# Antibody Fv variants against a Flavobacteriaceae STAS/SEC14 domain-containing protein

Target, a STAS/SEC14 domain-containing protein from Flavobacteriaceae: MSMFYNYDLGGAKIFIFDEFLVNQIEEGETVTPKDNEILRKIIDRHFSNKPVIYISNRHFSYSVDPLTYLTTSKIHNLLAIAIVTDKPVARDNAQFESNFYSKPFKIFDTLSQAMEWVHKVILEEYEG

Starting Fv, numbered sequentially along each chain: VH: EVTLKESGPALVKPTQTLTLTCTFSGFSLTRGDVWVGWIRQPPGKALEWLANINGNDHKHYNPSLKNRLTISKDTSKNQVVLTMTNMDPVDTATYYCARIEKNAFAVWGQGTMVTVSS VL: DIQMTQSPSSLSASVGDRVTITCLASDDIISFLAWYQQKPGKAPKLLIYAASKLQSGVPSRFSGSGSGTDYTLTISSLQPEDFATYYCQQGFGPPWTFGGGTKVEIK

All binding outcomes were computed from the interfaces of predicted structures, and neither structures nor outcomes were measured.

## 1. Heavy-chain W35N + light-chain F92Y

In the starting Fv, the first reference, heavy-chain W35 lay against target F4 and hydrogen-bonded to target N6. Light-chain F92 contacted target Y7, K41, I42 and R45. With both swaps, predicted binding was far weaker, and the reference was retained. The variant could not be placed reliably on the target. Losing the tryptophan ring or adding a hydroxyl at a snug site may have been responsible.

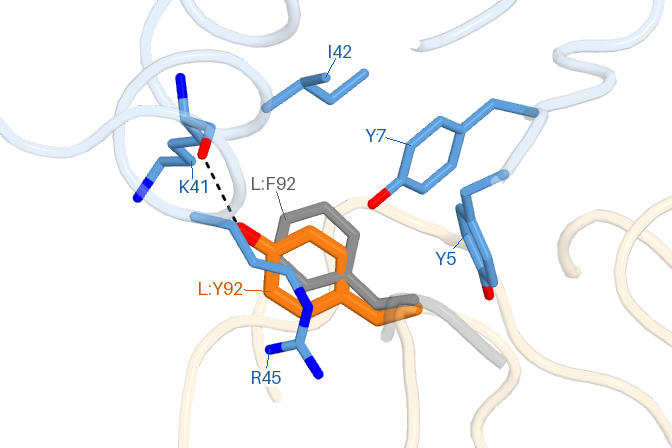
Light-chain F92Y, with the old side chain in gray, the new one in orange and target Y5, Y7, K41, I42 and R45 in blue. These views use one predicted model apiece and draw its polar contacts as dashes; the discussion ignores those that don't recur across predictions.

## 2. Heavy-chain K102R + light-chain Q55E

Heavy-chain K102 formed a salt bridge with target D8, whereas light-chain Q55 had no stable contact with the target. The variant ranked about the same and was not kept. Neither new residue engaged the target consistently, suggesting that the salt bridge contributed little.

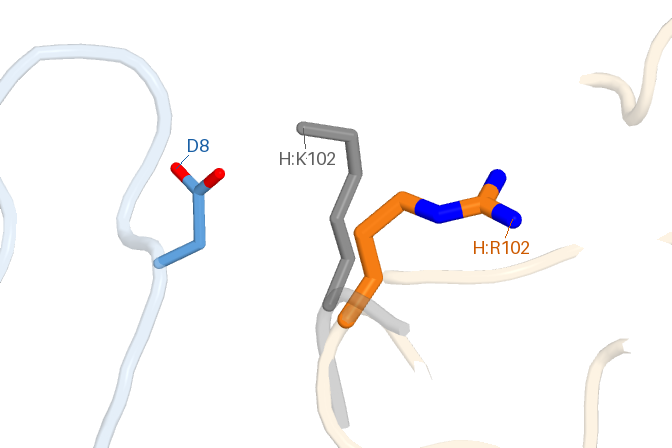
Heavy-chain K102R beside target D8.

## 3. Light-chain F32L

Light-chain F32 rested against target Y7 and L9. Predicted affinity increased with leucine, and this variant became the reference. Leucine kept both partners, and light-chain I30 gained contact with target I42, although the salt bridge to target D8 and a hydrogen bond to target R45 were lost. The smaller side chain may have let CDR-L1 settle better against the target helix.

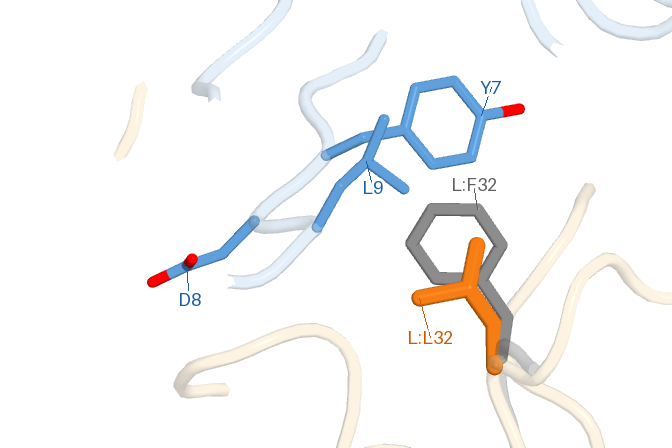
Light-chain F32L with target Y7, D8 and L9.

## 4. Heavy-chain N56D + light-chain G93Y

Heavy-chain N56 touched target S2 and hydrogen-bonded to the backbone of target M3. Light-chain G93 only grazed target Y5, Y7 and R45. The pair ranked better, and both swaps were carried forward. Heavy-chain D56 stayed against target S2, while light-chain Y93 lay against target R45 and H46. Among other shifts, heavy-chain K102 regained its salt bridge and light-chain P94 lost its contacts with target Y5 and R45. Either the added helix contact or the new charge could have helped.

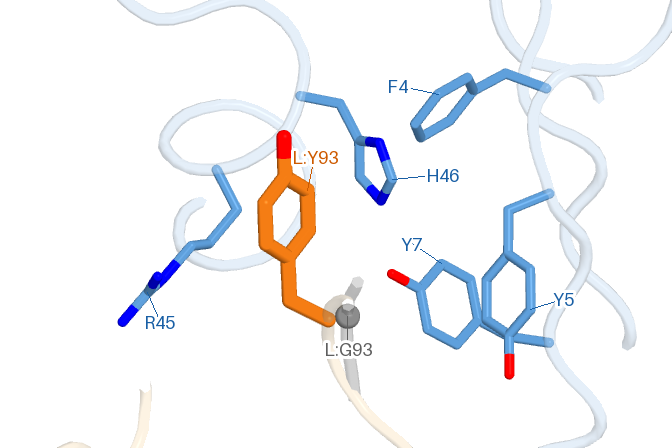
Light-chain G93Y with target F4, Y5, Y7, R45 and H46.

## 5. Light-chain I30P + F92V

Light-chain I30 contacted target K41 and I42, and light-chain F92 packed against target Y7, I42 and R45. Predicted affinity decreased sharply, so the reference stood. The proline touched target I38 instead, and the valine kept only the backbone hydrogen bond to target Y7. Valine was probably too short to bridge the target's strand and helix, though proline may also have distorted CDR-L1.

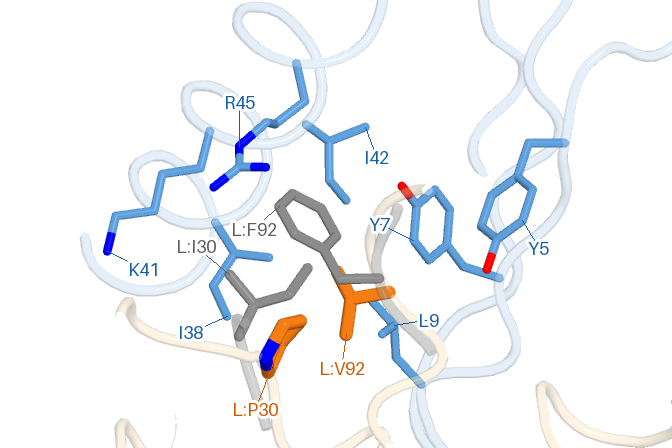
Light-chain I30P + F92V with target Y7, I38, K41, I42 and R45.

## 6. Light-chain W96Q

In the reference, light-chain W96 leaned on target Y5. Glutamine gave stronger predicted binding and was adopted. It hydrogen-bonded to target Y5, which regained contact with light-chain P94 but lost a hydrogen bond to heavy-chain N103. Light-chain Y93 also gained a hydrogen bond to the backbone of target R45. A slimmer, polar side chain plausibly let CDR-L3 fit more closely around the target tyrosine.

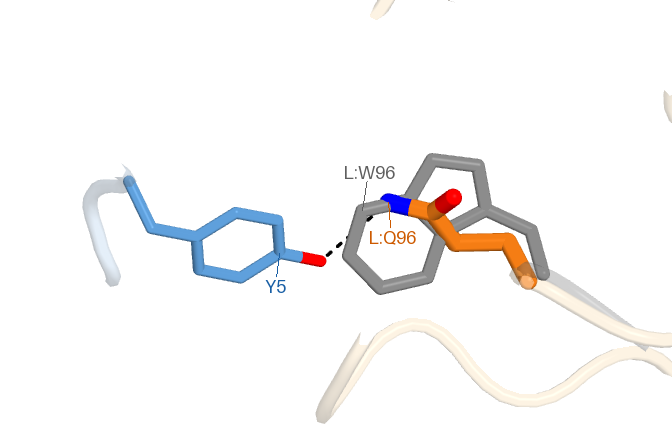
Light-chain W96Q beside target Y5.

## 7. Light-chain D27E + Y93G

Light-chain D27 formed a salt bridge with target R45, while light-chain Y93 engaged target R45 and H46. Predicted affinity was essentially unchanged, and neither swap was kept. Glutamate preserved the salt bridge. Glycine made only glancing contacts, but the backbone of light-chain P94 gained a hydrogen bond to target R45, perhaps offsetting the missing ring.

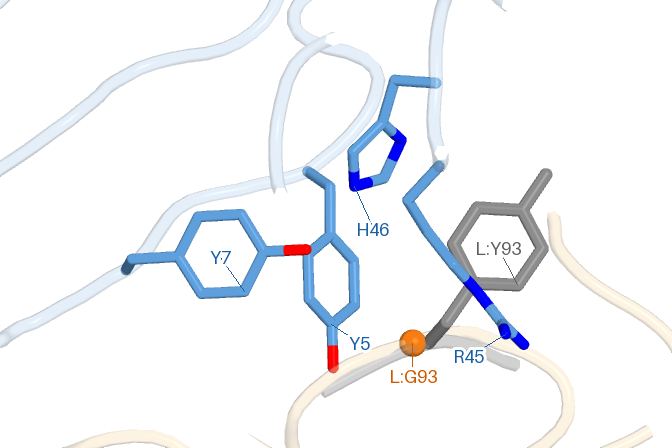
Light-chain Y93G with target Y5, Y7, R45 and H46.

## 8. Heavy-chain N54Y

Heavy-chain N54, in CDR-H2, hydrogen-bonded to the backbone of target M3. The variant ranked far worse and was set aside. Tyrosine merely brushed target Y5 and N6. Although heavy-chain H58 picked up a bond to the target M3 backbone, heavy-chain W35 lost target F4 and N6, and heavy-chain D56 lost target S2. The bulky ring probably displaced these neighbors from the target's N-terminal segment.

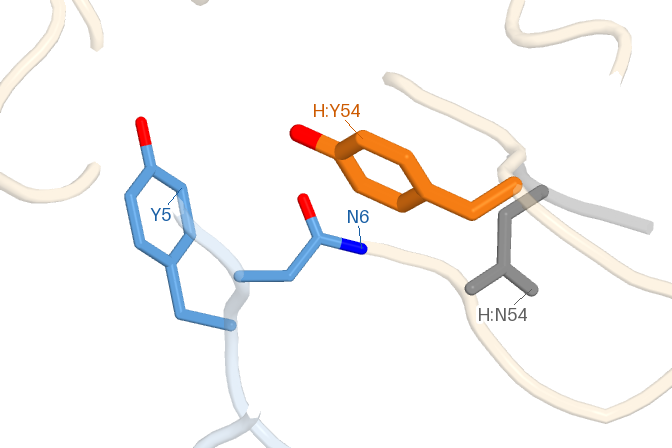
Heavy-chain N54Y near target Y5 and N6, with the old binder superimposed on the new pose.

## 9. Light-chain G91M + Q96Y

Light-chain G91 and Q96 both hydrogen-bonded to target Y5, the glycine through its backbone. Predicted binding was weaker, leaving the reference in place. Methionine retained the backbone bond, while tyrosine packed against target Y5 without glutamine's hydrogen bond. Light-chain P94 lost target Y5, and heavy-chain K102 lost target D8. Crowding by an aromatic ring would agree with variant 6, but the methionine could also have contributed.

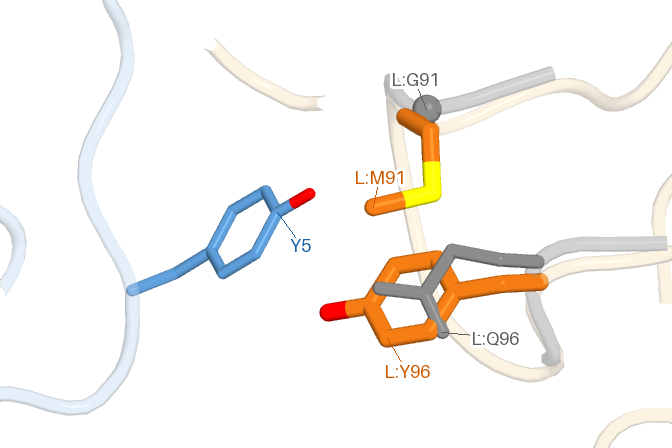
Light-chain G91M + Q96Y around target Y5.

## 10. Heavy-chain D33H + N103F

Heavy-chain D33 touched target N6. Heavy-chain N103 hydrogen-bonded to the backbone of target N6 and D8 and contacted target Y7. Predicted affinity decreased greatly, and the pair was dropped. No dependable binding pose emerged. Phenylalanine cannot reproduce asparagine's side-chain hydrogen bonds, a likely cost, although its effect was not separated from that of the histidine.

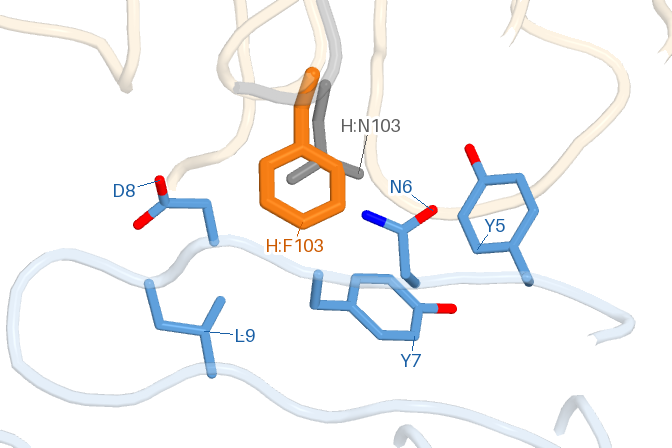
Heavy-chain N103F along target Y5 to L9, with the variant superimposed on the earlier design's pose.

## 11. Heavy-chain D56Y + H58W

Heavy-chain D56 contacted target S2 and the backbone of target M3, and heavy-chain H58 sat against target M3 and F4. The variant ranked far worse than the reference, which was retained. Tyrosine found no stable partner, and tryptophan kept only target F4. Heavy-chain N54 and light-chain Y93 both lost their hydrogen bonds to the target backbone. As in variant 8, CDR-H2 appeared to accommodate larger rings poorly.

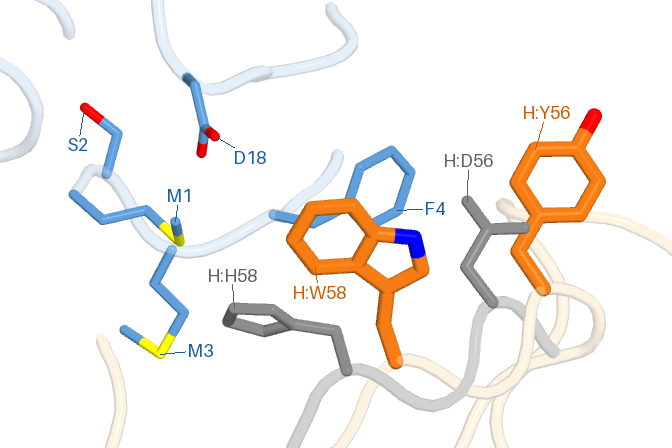
Heavy-chain D56Y + H58W with target M1, S2, M3, F4 and D18.

## 12. Light-chain L32Y

Light-chain L32 nestled against target Y7 and L9. With tyrosine, predicted binding was weaker, so leucine stayed. Tyrosine touched the same residues, and the contacts alone did not explain the difference. Together with variant 3, the result suggested that a smaller aliphatic side chain fitted better than an aromatic one.

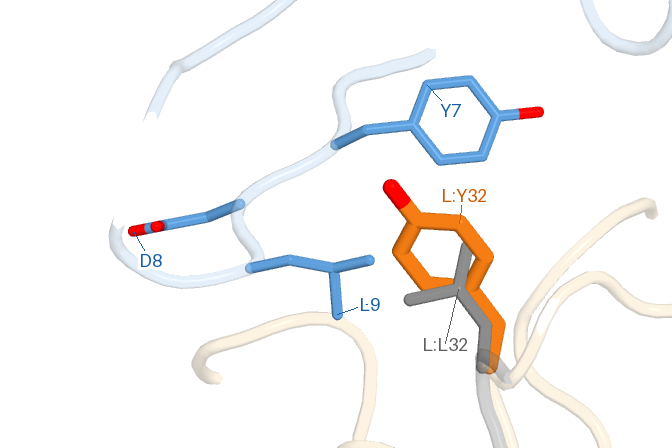
Light-chain L32Y with target Y7, D8 and L9.

## 13. Heavy-chain R31K + light-chain Y93G

Heavy-chain R31 had no persistent target contact, while light-chain Y93 lay against target R45 and H46 and hydrogen-bonded to the former's backbone. The variant ranked about level with the reference and was not adopted. Lysine also lacked a stable partner, glycine only skimmed target Y5 and R45, and light-chain D27 lost its salt bridge. The tyrosine again seemed dispensable, which cautioned against crediting it with the gain in variant 4.

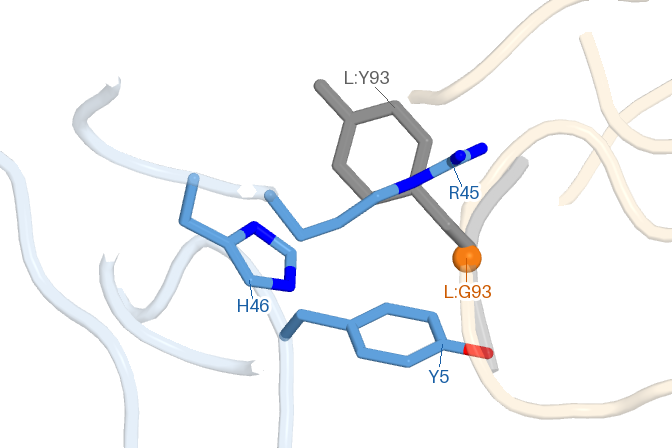
Light-chain Y93G with target Y5, R45 and H46.

## 14. Heavy-chain D33G

Heavy-chain D33, in CDR-H1, rested on target N6. Predicted binding was about the same with glycine, and the reference was unchanged. Only faint contacts with target M3 and N6 remained, so the aspartate probably contributed little. Its removal alone was therefore unlikely to explain variant 10, though histidine could have brought its own penalty.

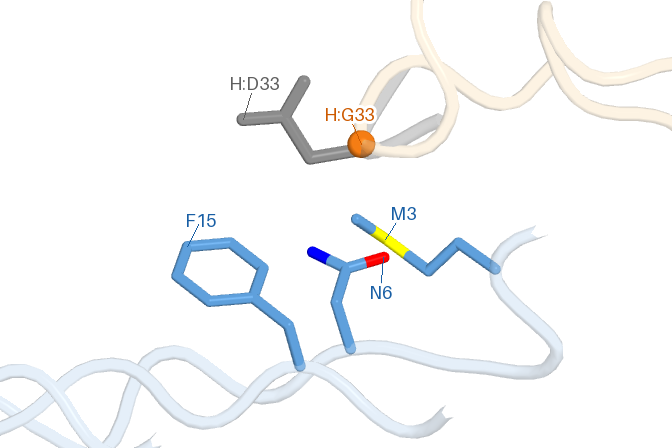
Heavy-chain D33G with target M3, N6 and F15.

## 15. Light-chain P94I

Light-chain P94 packed against target Y5. Predicted affinity decreased with isoleucine, and proline was retained. Isoleucine still reached target Y5, but light-chain I2 and D27 lost target R45, and heavy-chain H58 lost target M3. Proline's rigidity may have held CDR-L3 in a shape that supported these other contacts.

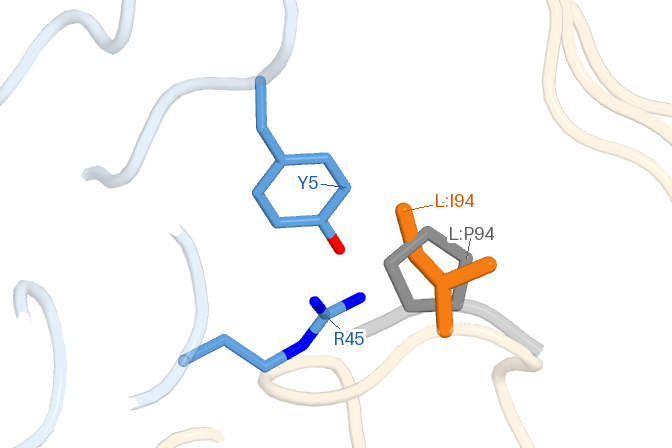
Light-chain P94I with target Y5 and R45.

## Best design and what the predictions favored

Variant 6 was the best overall and ranked far better than the start. It carried heavy-chain N56D and light-chain F32L + G93Y + W96Q.

Its sequence: VH: EVTLKESGPALVKPTQTLTLTCTFSGFSLTRGDVWVGWIRQPPGKALEWLANINGDDHKHYNPSLKNRLTISKDTSKNQVVLTMTNMDPVDTATYYCARIEKNAFAVWGQGTMVTVSS VL: DIQMTQSPSSLSASVGDRVTITCLASDDIISLLAWYQQKPGKAPKLLIYAASKLQSGVPSRFSGSGSGTDYTLTISSLQPEDFATYYCQQGFYPPQTFGGGTKVEIK

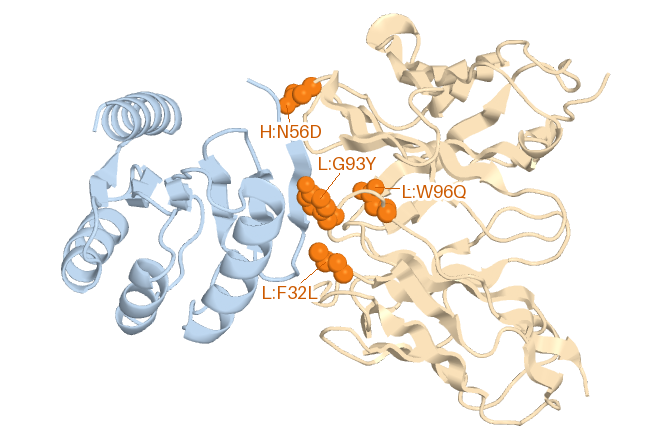
The whole final complex, with the target in pale blue, the binder in pale orange and the side chains that differ from the start as orange spheres.

The predictions favored a binder that followed the target's N-terminal loop and strand, from S2 to L9, while covering its helix at K41, I42 and R45. Along the loop and strand, polar side chains of modest size at heavy-chain N54, D56, H60 and N103 hydrogen-bonded to the target backbone, and the rings of heavy-chain W35 and H58 covered target F4. Light-chain F92 bridged strand and helix with a hydrophobic ring. Among these positions, only heavy-chain 54 was tested alone, and heavy-chain 60 was never varied.

Single swaps in the light chain favored leucine at 32 against target Y7 and L9, and rigid proline at 94 and polar glutamine at 96 around target Y5. Heavy-chain D33G and K102R and light-chain Y93G appeared to be tolerated. The predictions disfavored larger aromatic rings in CDR-H2 and aromatic residues at light-chain 32 and 96. On the less direct evidence of paired swaps, they also argued against replacing heavy-chain W35, heavy-chain N103 or light-chain F92.